# A minibinder against a bacterial putative pterin-4-alpha-carbinolamine dehydratase

The starting design was an 82-residue minibinder that lay along a strand and a neighbouring helix of its target, a putative pterin-4-alpha-carbinolamine dehydratase from bacteria. All complexes described here were modelled, and all outcomes were predicted from them rather than measured.

Target sequence: MSAASEQDLNRRSCVPCEGGVPPVAPDEAREQVRRLPGWSITADGRGIRREWTVKNFMAGIEFFDRLARLAEEEGHHPDLHLEGYRKVAVVLTTHAIGGLSENDFILAAKINQLPIASKS

Starting binder: MKKRIIFVADARRSGAYRELVRLLKEKYEEYMRTRRDLPERLYRRGEEGPDALVGIFEYEGDPHSPRFSIYSREEAERILRS

Modelled complex:
Amino acid sequence: MSAASEQDLNRRSCVPCEGGVPPVAPDEAREQVRRLPGWSITADGRGIRREWTVKNFMAGIEFFDRLARLAEEEGHHPDLHLEGYRKVAVVLTTHAIGGLSENDFILAAKINQLPIASKS
Amino acid sequence: MKKRIIFVADARRSGAYRELVRLLKEKYEEYMRTRRDLPERLYRRGEEGPDALVGIFEYEGDPHSPRFSIYSREEAERILRS
């Protein structure tokens, strides 16, 4: 099955994933990630991660606040990290299945559209 | 040595994720204002369960390089098991 474009993913909504569904196969995940700028597959293959360097601490918090609203709307919650007051990372995985689901890719595409003050 | 302040919230409760972001911001601001070691403690908000979200504010030896994170309960348990 061919990967969806970032724009196509943005048009979809996350649906509950309660287990019993296999994770997206590694080859499918790799192909899908290629269409999501900035995202890479985690070392254990169970997630996708993107990093940003933000202007300052408050820029990171403002980004997380927008992301938190999006995550609540979609019912899918990424792991969030703020390190060294300016380094932001977001990790997506579907804990109920121990790996990647369509929701992870959908939310990644939506996250890429959020405002973030990361101008270098 | 690493110091941690931990918050737990139920992901199914509306606003839980945004509340974790707010709590972590408050601890970062408190830490930066006082420049003192904060006591390690566990805060709980709402019901703990398989859908729990865990916020962790932590720092190690350097008051100018703190970090904070929000994790699923399973991932937080792996991190805290050490």

The binder's fourth strand paired with the target's strand through backbone hydrogen bonds, from Phe68, Ile70 and Ser72 to target Leu82, Leu80 and Asp79, respectively. Its first helix laid Val21, Lys25 and Tyr28 across a hydrophobic patch made of target Phe57, Met58, Ile61 and Phe64, while binder Tyr17 reached target Ala68, Ala71, His77 and Leu80. Each mutant was made from, and compared with, the best design so far, called the parent.

## The paired strand and the loop before it

With Phe68→Ile, computed binding went up. The binder's phenylalanine had touched target Phe57, Ile61, Phe64 and Leu82. Isoleucine kept the Phe57 contact and the backbone bond to Leu82, and in some later models it reached the whole group. A smaller, beta-branched residue may have suited the strand while still supplying a hydrophobic surface. Ile68 was carried forward.

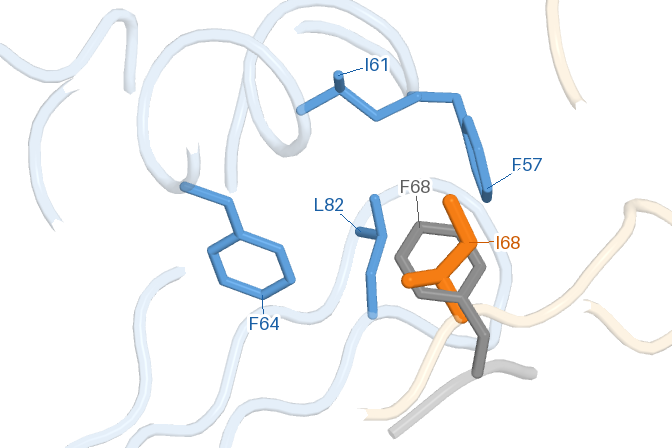
Phe68→Ile, with the old side chain in gray, the new one in orange, and target Phe57, Ile61, Phe64 and Leu82 in blue. These views use one predicted model apiece and draw its polar contacts as dashes; the discussion ignores those that don't recur across predictions.

Next door, Arg67→Ser came out ahead in the prediction and joined the parent. Serine stayed against target Glu83 but gave up arginine's salt bridge to it, so that charge pair was apparently dispensable. Elsewhere, binder Ser65 met target Gly84, and binder Tyr71 stopped packing against target His81.

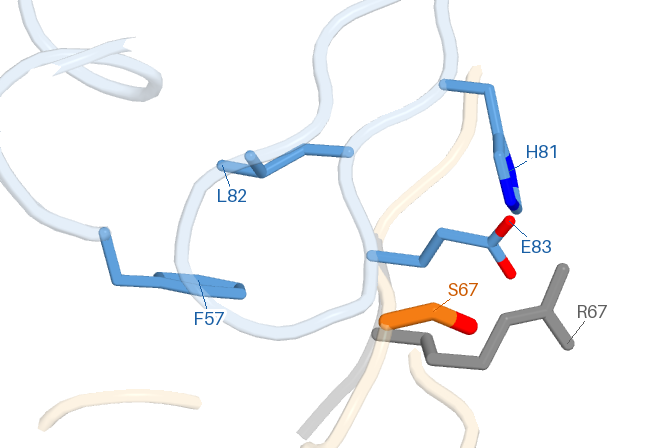
Arg67→Ser beside target Phe57, His81, Leu82 and Glu83.

Pro63→Gln together with Ile68→Phe sent computed binding down, and neither was kept. The loop proline had only grazed target Tyr85, and glutamine found no lasting partner. Phenylalanine touched the same residues as isoleucine, while binder Ser65 lost a hydrogen bond to the Tyr85 backbone. The result agreed with the earlier preference for Ile68, though the loop edit may have contributed.

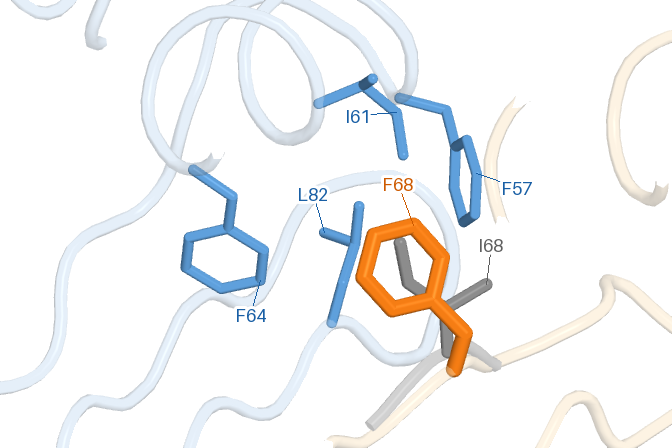
Ile68→Phe among target Phe57, Ile61, Phe64 and Leu82.

## Around the target's His77 and His95

Ala11→Tyr left computed binding about level. In this binder loop, alanine had scarcely reached target His77, whereas tyrosine rested against it. The added contact brought no evident benefit, and Ala11 stayed.

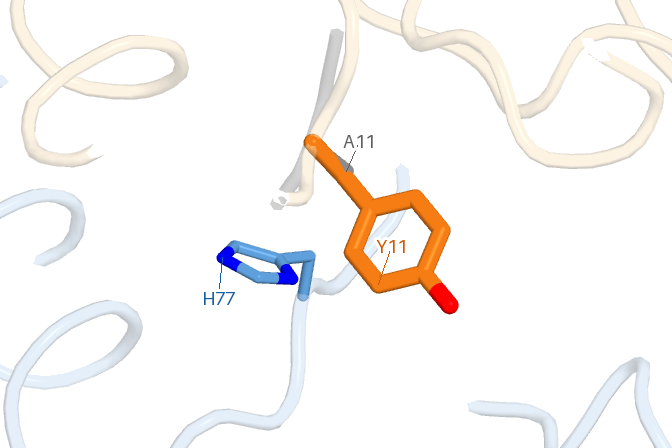
Ala11→Tyr next to target His77.

In the binder's second helix, Glu74→Arg made little difference to the prediction and was set aside. Glutamate had hydrogen-bonded to target His95, and arginine made no stable contact, suggesting that this bond contributed little.

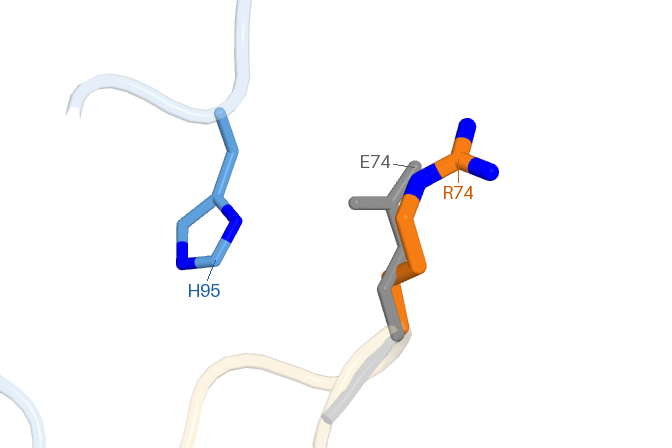
Glu74→Arg with target His95.

## Facing the target's helix

The mutant combining Asp62→Met and Ile68→Phe came out behind in the prediction, so the parent stood. Neither residue at loop position 62 held on to the target. Position 68 kept its partners, while binder Tyr71 lost a hydrogen bond to target His81. Phenylalanine was again the likely liability, although the identity of its partners did not explain why.

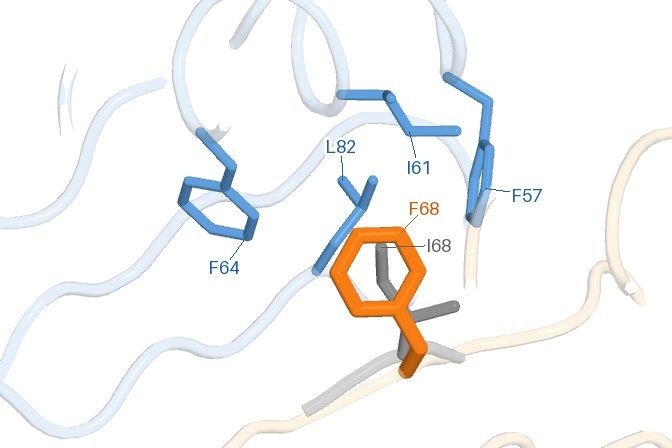
Ile68→Phe facing target Phe57, Ile61, Phe64 and Leu82.

Tyr17→Val with Leu53→Asn roughly tied with the parent in the prediction and was not adopted. Valine still touched target Ala68 and His77 but lost tyrosine's wider contacts, including a hydrogen bond to the Pro78 backbone. In the third strand, asparagine gave up leucine's contact with His77. New contacts elsewhere, including binder His64 with target Tyr85 and binder Pro66 with target Phe57, may have offset these losses.

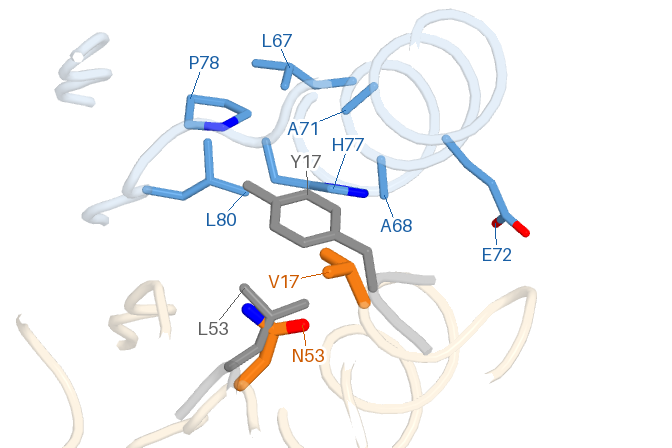
Tyr17→Val and Leu53→Asn near target Ala68, Ala71, Glu72, His77, Pro78 and Leu80.

Further along the first helix, Lys25→Leu lowered computed binding. Both side chains lay against target Ile61, a reminder that lysine has a long hydrocarbon stem. However, binder Tyr28 traded target Met58 and Ile61 for Leu82, so the branched leucine may have disturbed its neighbour's fit. The parent kept Lys25.

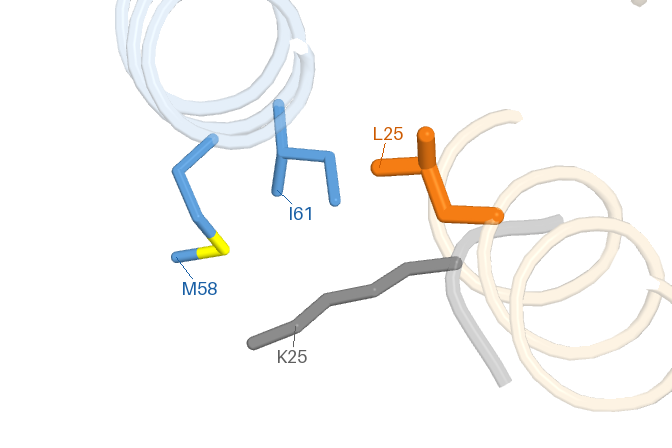
Lys25→Leu beside target Met58 and Ile61.

Tyr28→Phe fell behind in the prediction and was dropped. Without its hydroxyl, the ring still met target Phe57 and Met58 but no longer Ile61, and binder Ser65 lost its bond to the target Tyr85 backbone. The hydroxyl had shown no hydrogen bond to the target, so it may instead have helped position the ring.

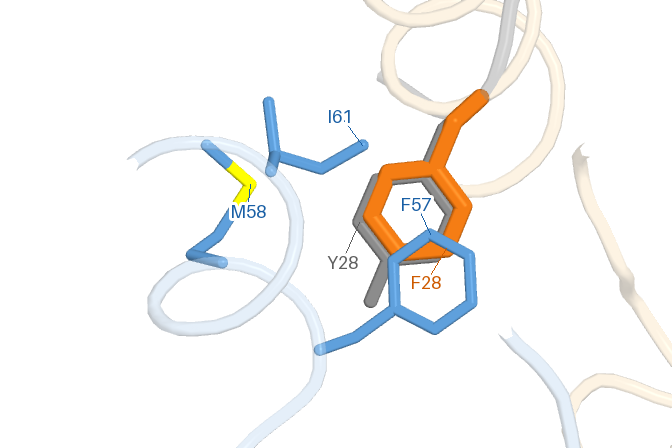
Tyr28→Phe with target Phe57, Met58 and Ile61.

## Along the target's strand

For Tyr71→Val, computed binding went up, and this mutant became the parent. Valine preserved the packing against target Asp79 while losing tyrosine's hydrogen bond to His81. As at position 68, a compact beta-branched residue had replaced an aromatic one, plausibly favoring the extended backbone needed for strand pairing.

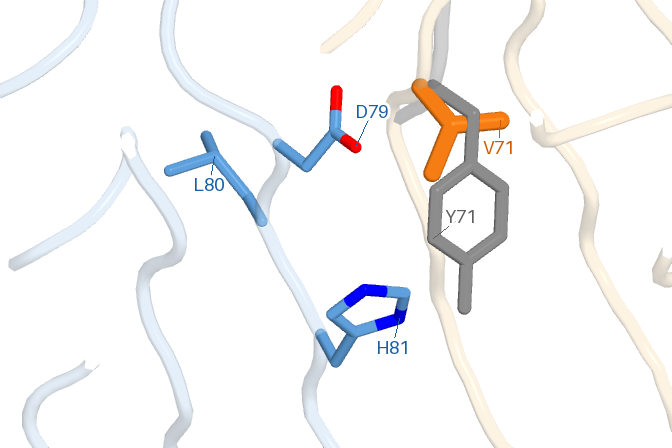
Tyr71→Val across from target Asp79, Leu80 and His81.

Ile70→Arg came out far behind in the prediction and was discarded. Isoleucine had both packed against target Leu80 and paired with its backbone. The mutant could not be placed reliably on the target, so its contacts were unknown. A long, charged side chain at this hydrophobic spot may have disrupted the strand pairing or the binder's own fold.

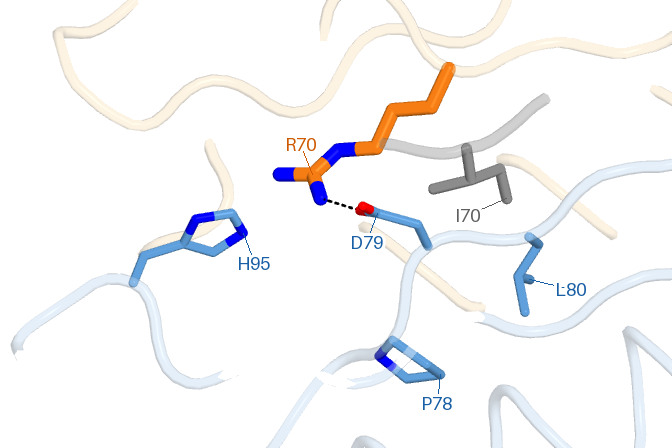
Ile70→Arg with target Pro78, Asp79, Leu80 and His95.

After Ile68→Met, computed binding held steady, and isoleucine remained. Methionine kept the contacts with target Phe57 and Leu82, backbone bond included, and added Ile61 in this comparison. Since methionine is unbranched, branching alone could not explain the preference here. The site seemed to accept either nonaromatic side chain more readily than a rigid ring.

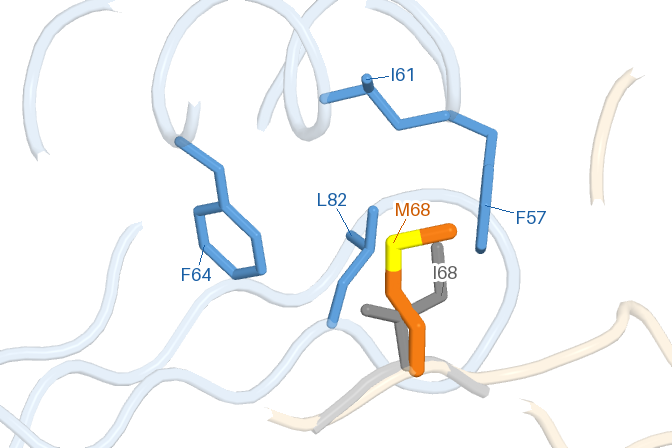
Ile68→Met among target Phe57, Ile61, Phe64 and Leu82.

Made together, Tyr17→Met and Ser69→Arg came out ahead in the prediction, and both were carried forward. Methionine lost the hydrogen bond to target Pro78 but nestled against that residue, Ala68, His77 and Leu80. Arginine, like serine, hydrogen-bonded to target His81, and it also packed there and formed a salt bridge with Glu83. Neither edit was tested alone, so the credit could not be divided.

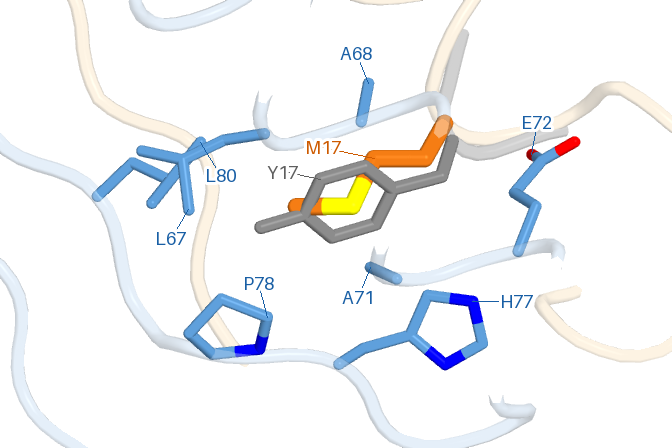
Tyr17→Met near target Ala68, Ala71, Glu72, His77, Pro78 and Leu80.

The reversal Val71→Tyr brought computed binding down. Tyrosine touched target His81 as well as Asp79, but binder Arg69 lost its hydrogen bond to His81. The two may have competed, although valine had also been preferred before Arg69 was present, consistent with a benefit to the strand itself. Val71 stayed.

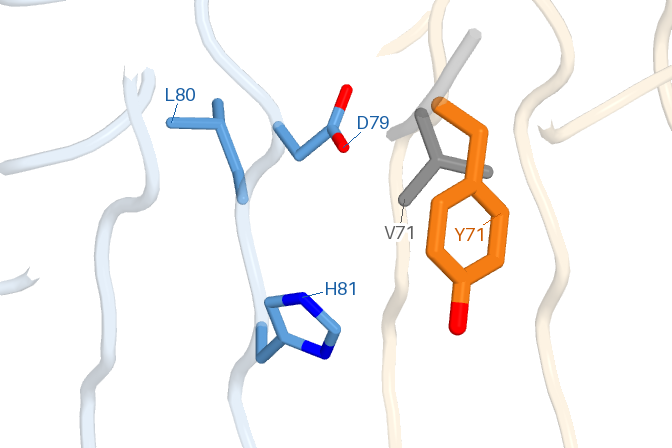
Val71→Tyr beside target Asp79, Leu80 and His81.

Arg69→Asn came out about even in the prediction, and the parent retained arginine. Asparagine kept a hydrogen bond to target His81 without the packing or the Glu83 salt bridge, and binder Ser72 lost its bond to target His95. Once again, a charge pair with Glu83 appeared optional.

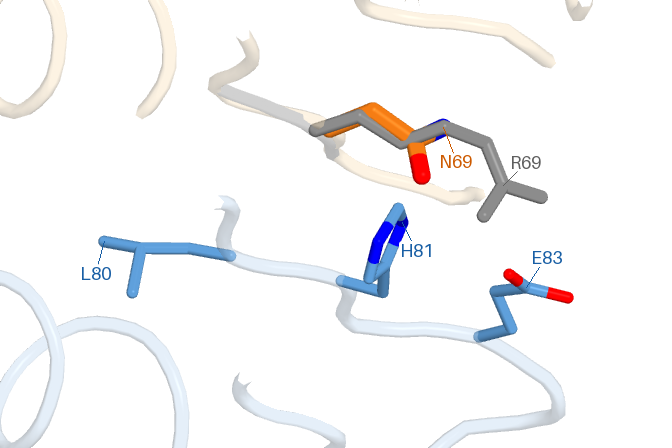
Arg69→Asn with target Leu80, His81 and Glu83.

## The loop beside the target's Tyr85

His64→Trp left computed binding essentially unchanged and was not kept. Both rings leaned on target Tyr85 from a binder loop, and the larger one found no additional partner.

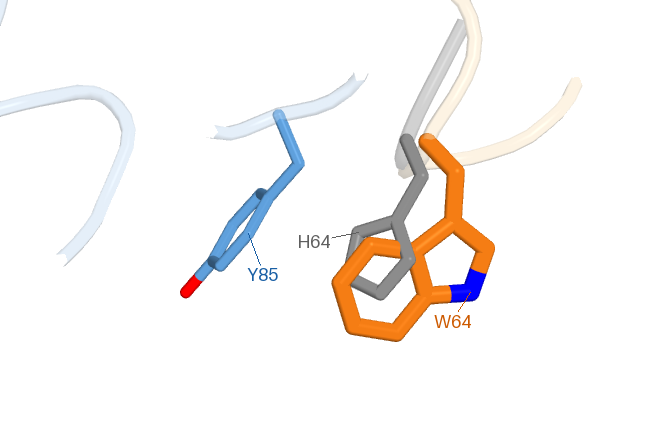
His64→Trp next to target Tyr85.

## The interface as a whole

The best design carried Tyr17→Met, Arg67→Ser, Phe68→Ile, Ser69→Arg and Tyr71→Val. It came out far ahead of the start in the prediction, with a confidently modelled interface.

Final binder: MKKRIIFVADARRSGAMRELVRLLKEKYEEYMRTRRDLPERLYRRGEEGPDALVGIFEYEGDPHSPSIRIVSREEAERILRS

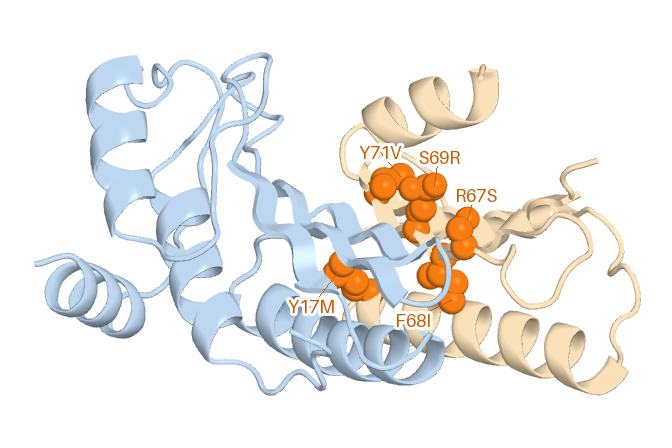
The final complex, with the target in pale blue, the binder in pale orange, and side chains that differ from the start as orange spheres.

The predictions favored a binder strand paired with the target backbone from Asp79 to Leu82. On that strand, they favored isoleucine or methionine at 68, hydrophobic isoleucine at 70 and compact valine at 71. Serine was preferred to arginine at 67, while arginine and asparagine served similarly at 69, each hydrogen-bonding to target His81.

On the binder's first helix, they favored Lys25 and Tyr28 against the hydrophobic patch around target Ile61. Position 17 seemed more tolerant, with methionine in the best design, though it was only ever changed alongside another residue. Larger rings at binder positions 11 and 64 offered no predicted gain, and salt bridges to target Glu83 seemed unnecessary. The choices the predictions disfavored were phenylalanine at 68 or 28, tyrosine at 71, leucine at 25 and, above all, arginine at 70.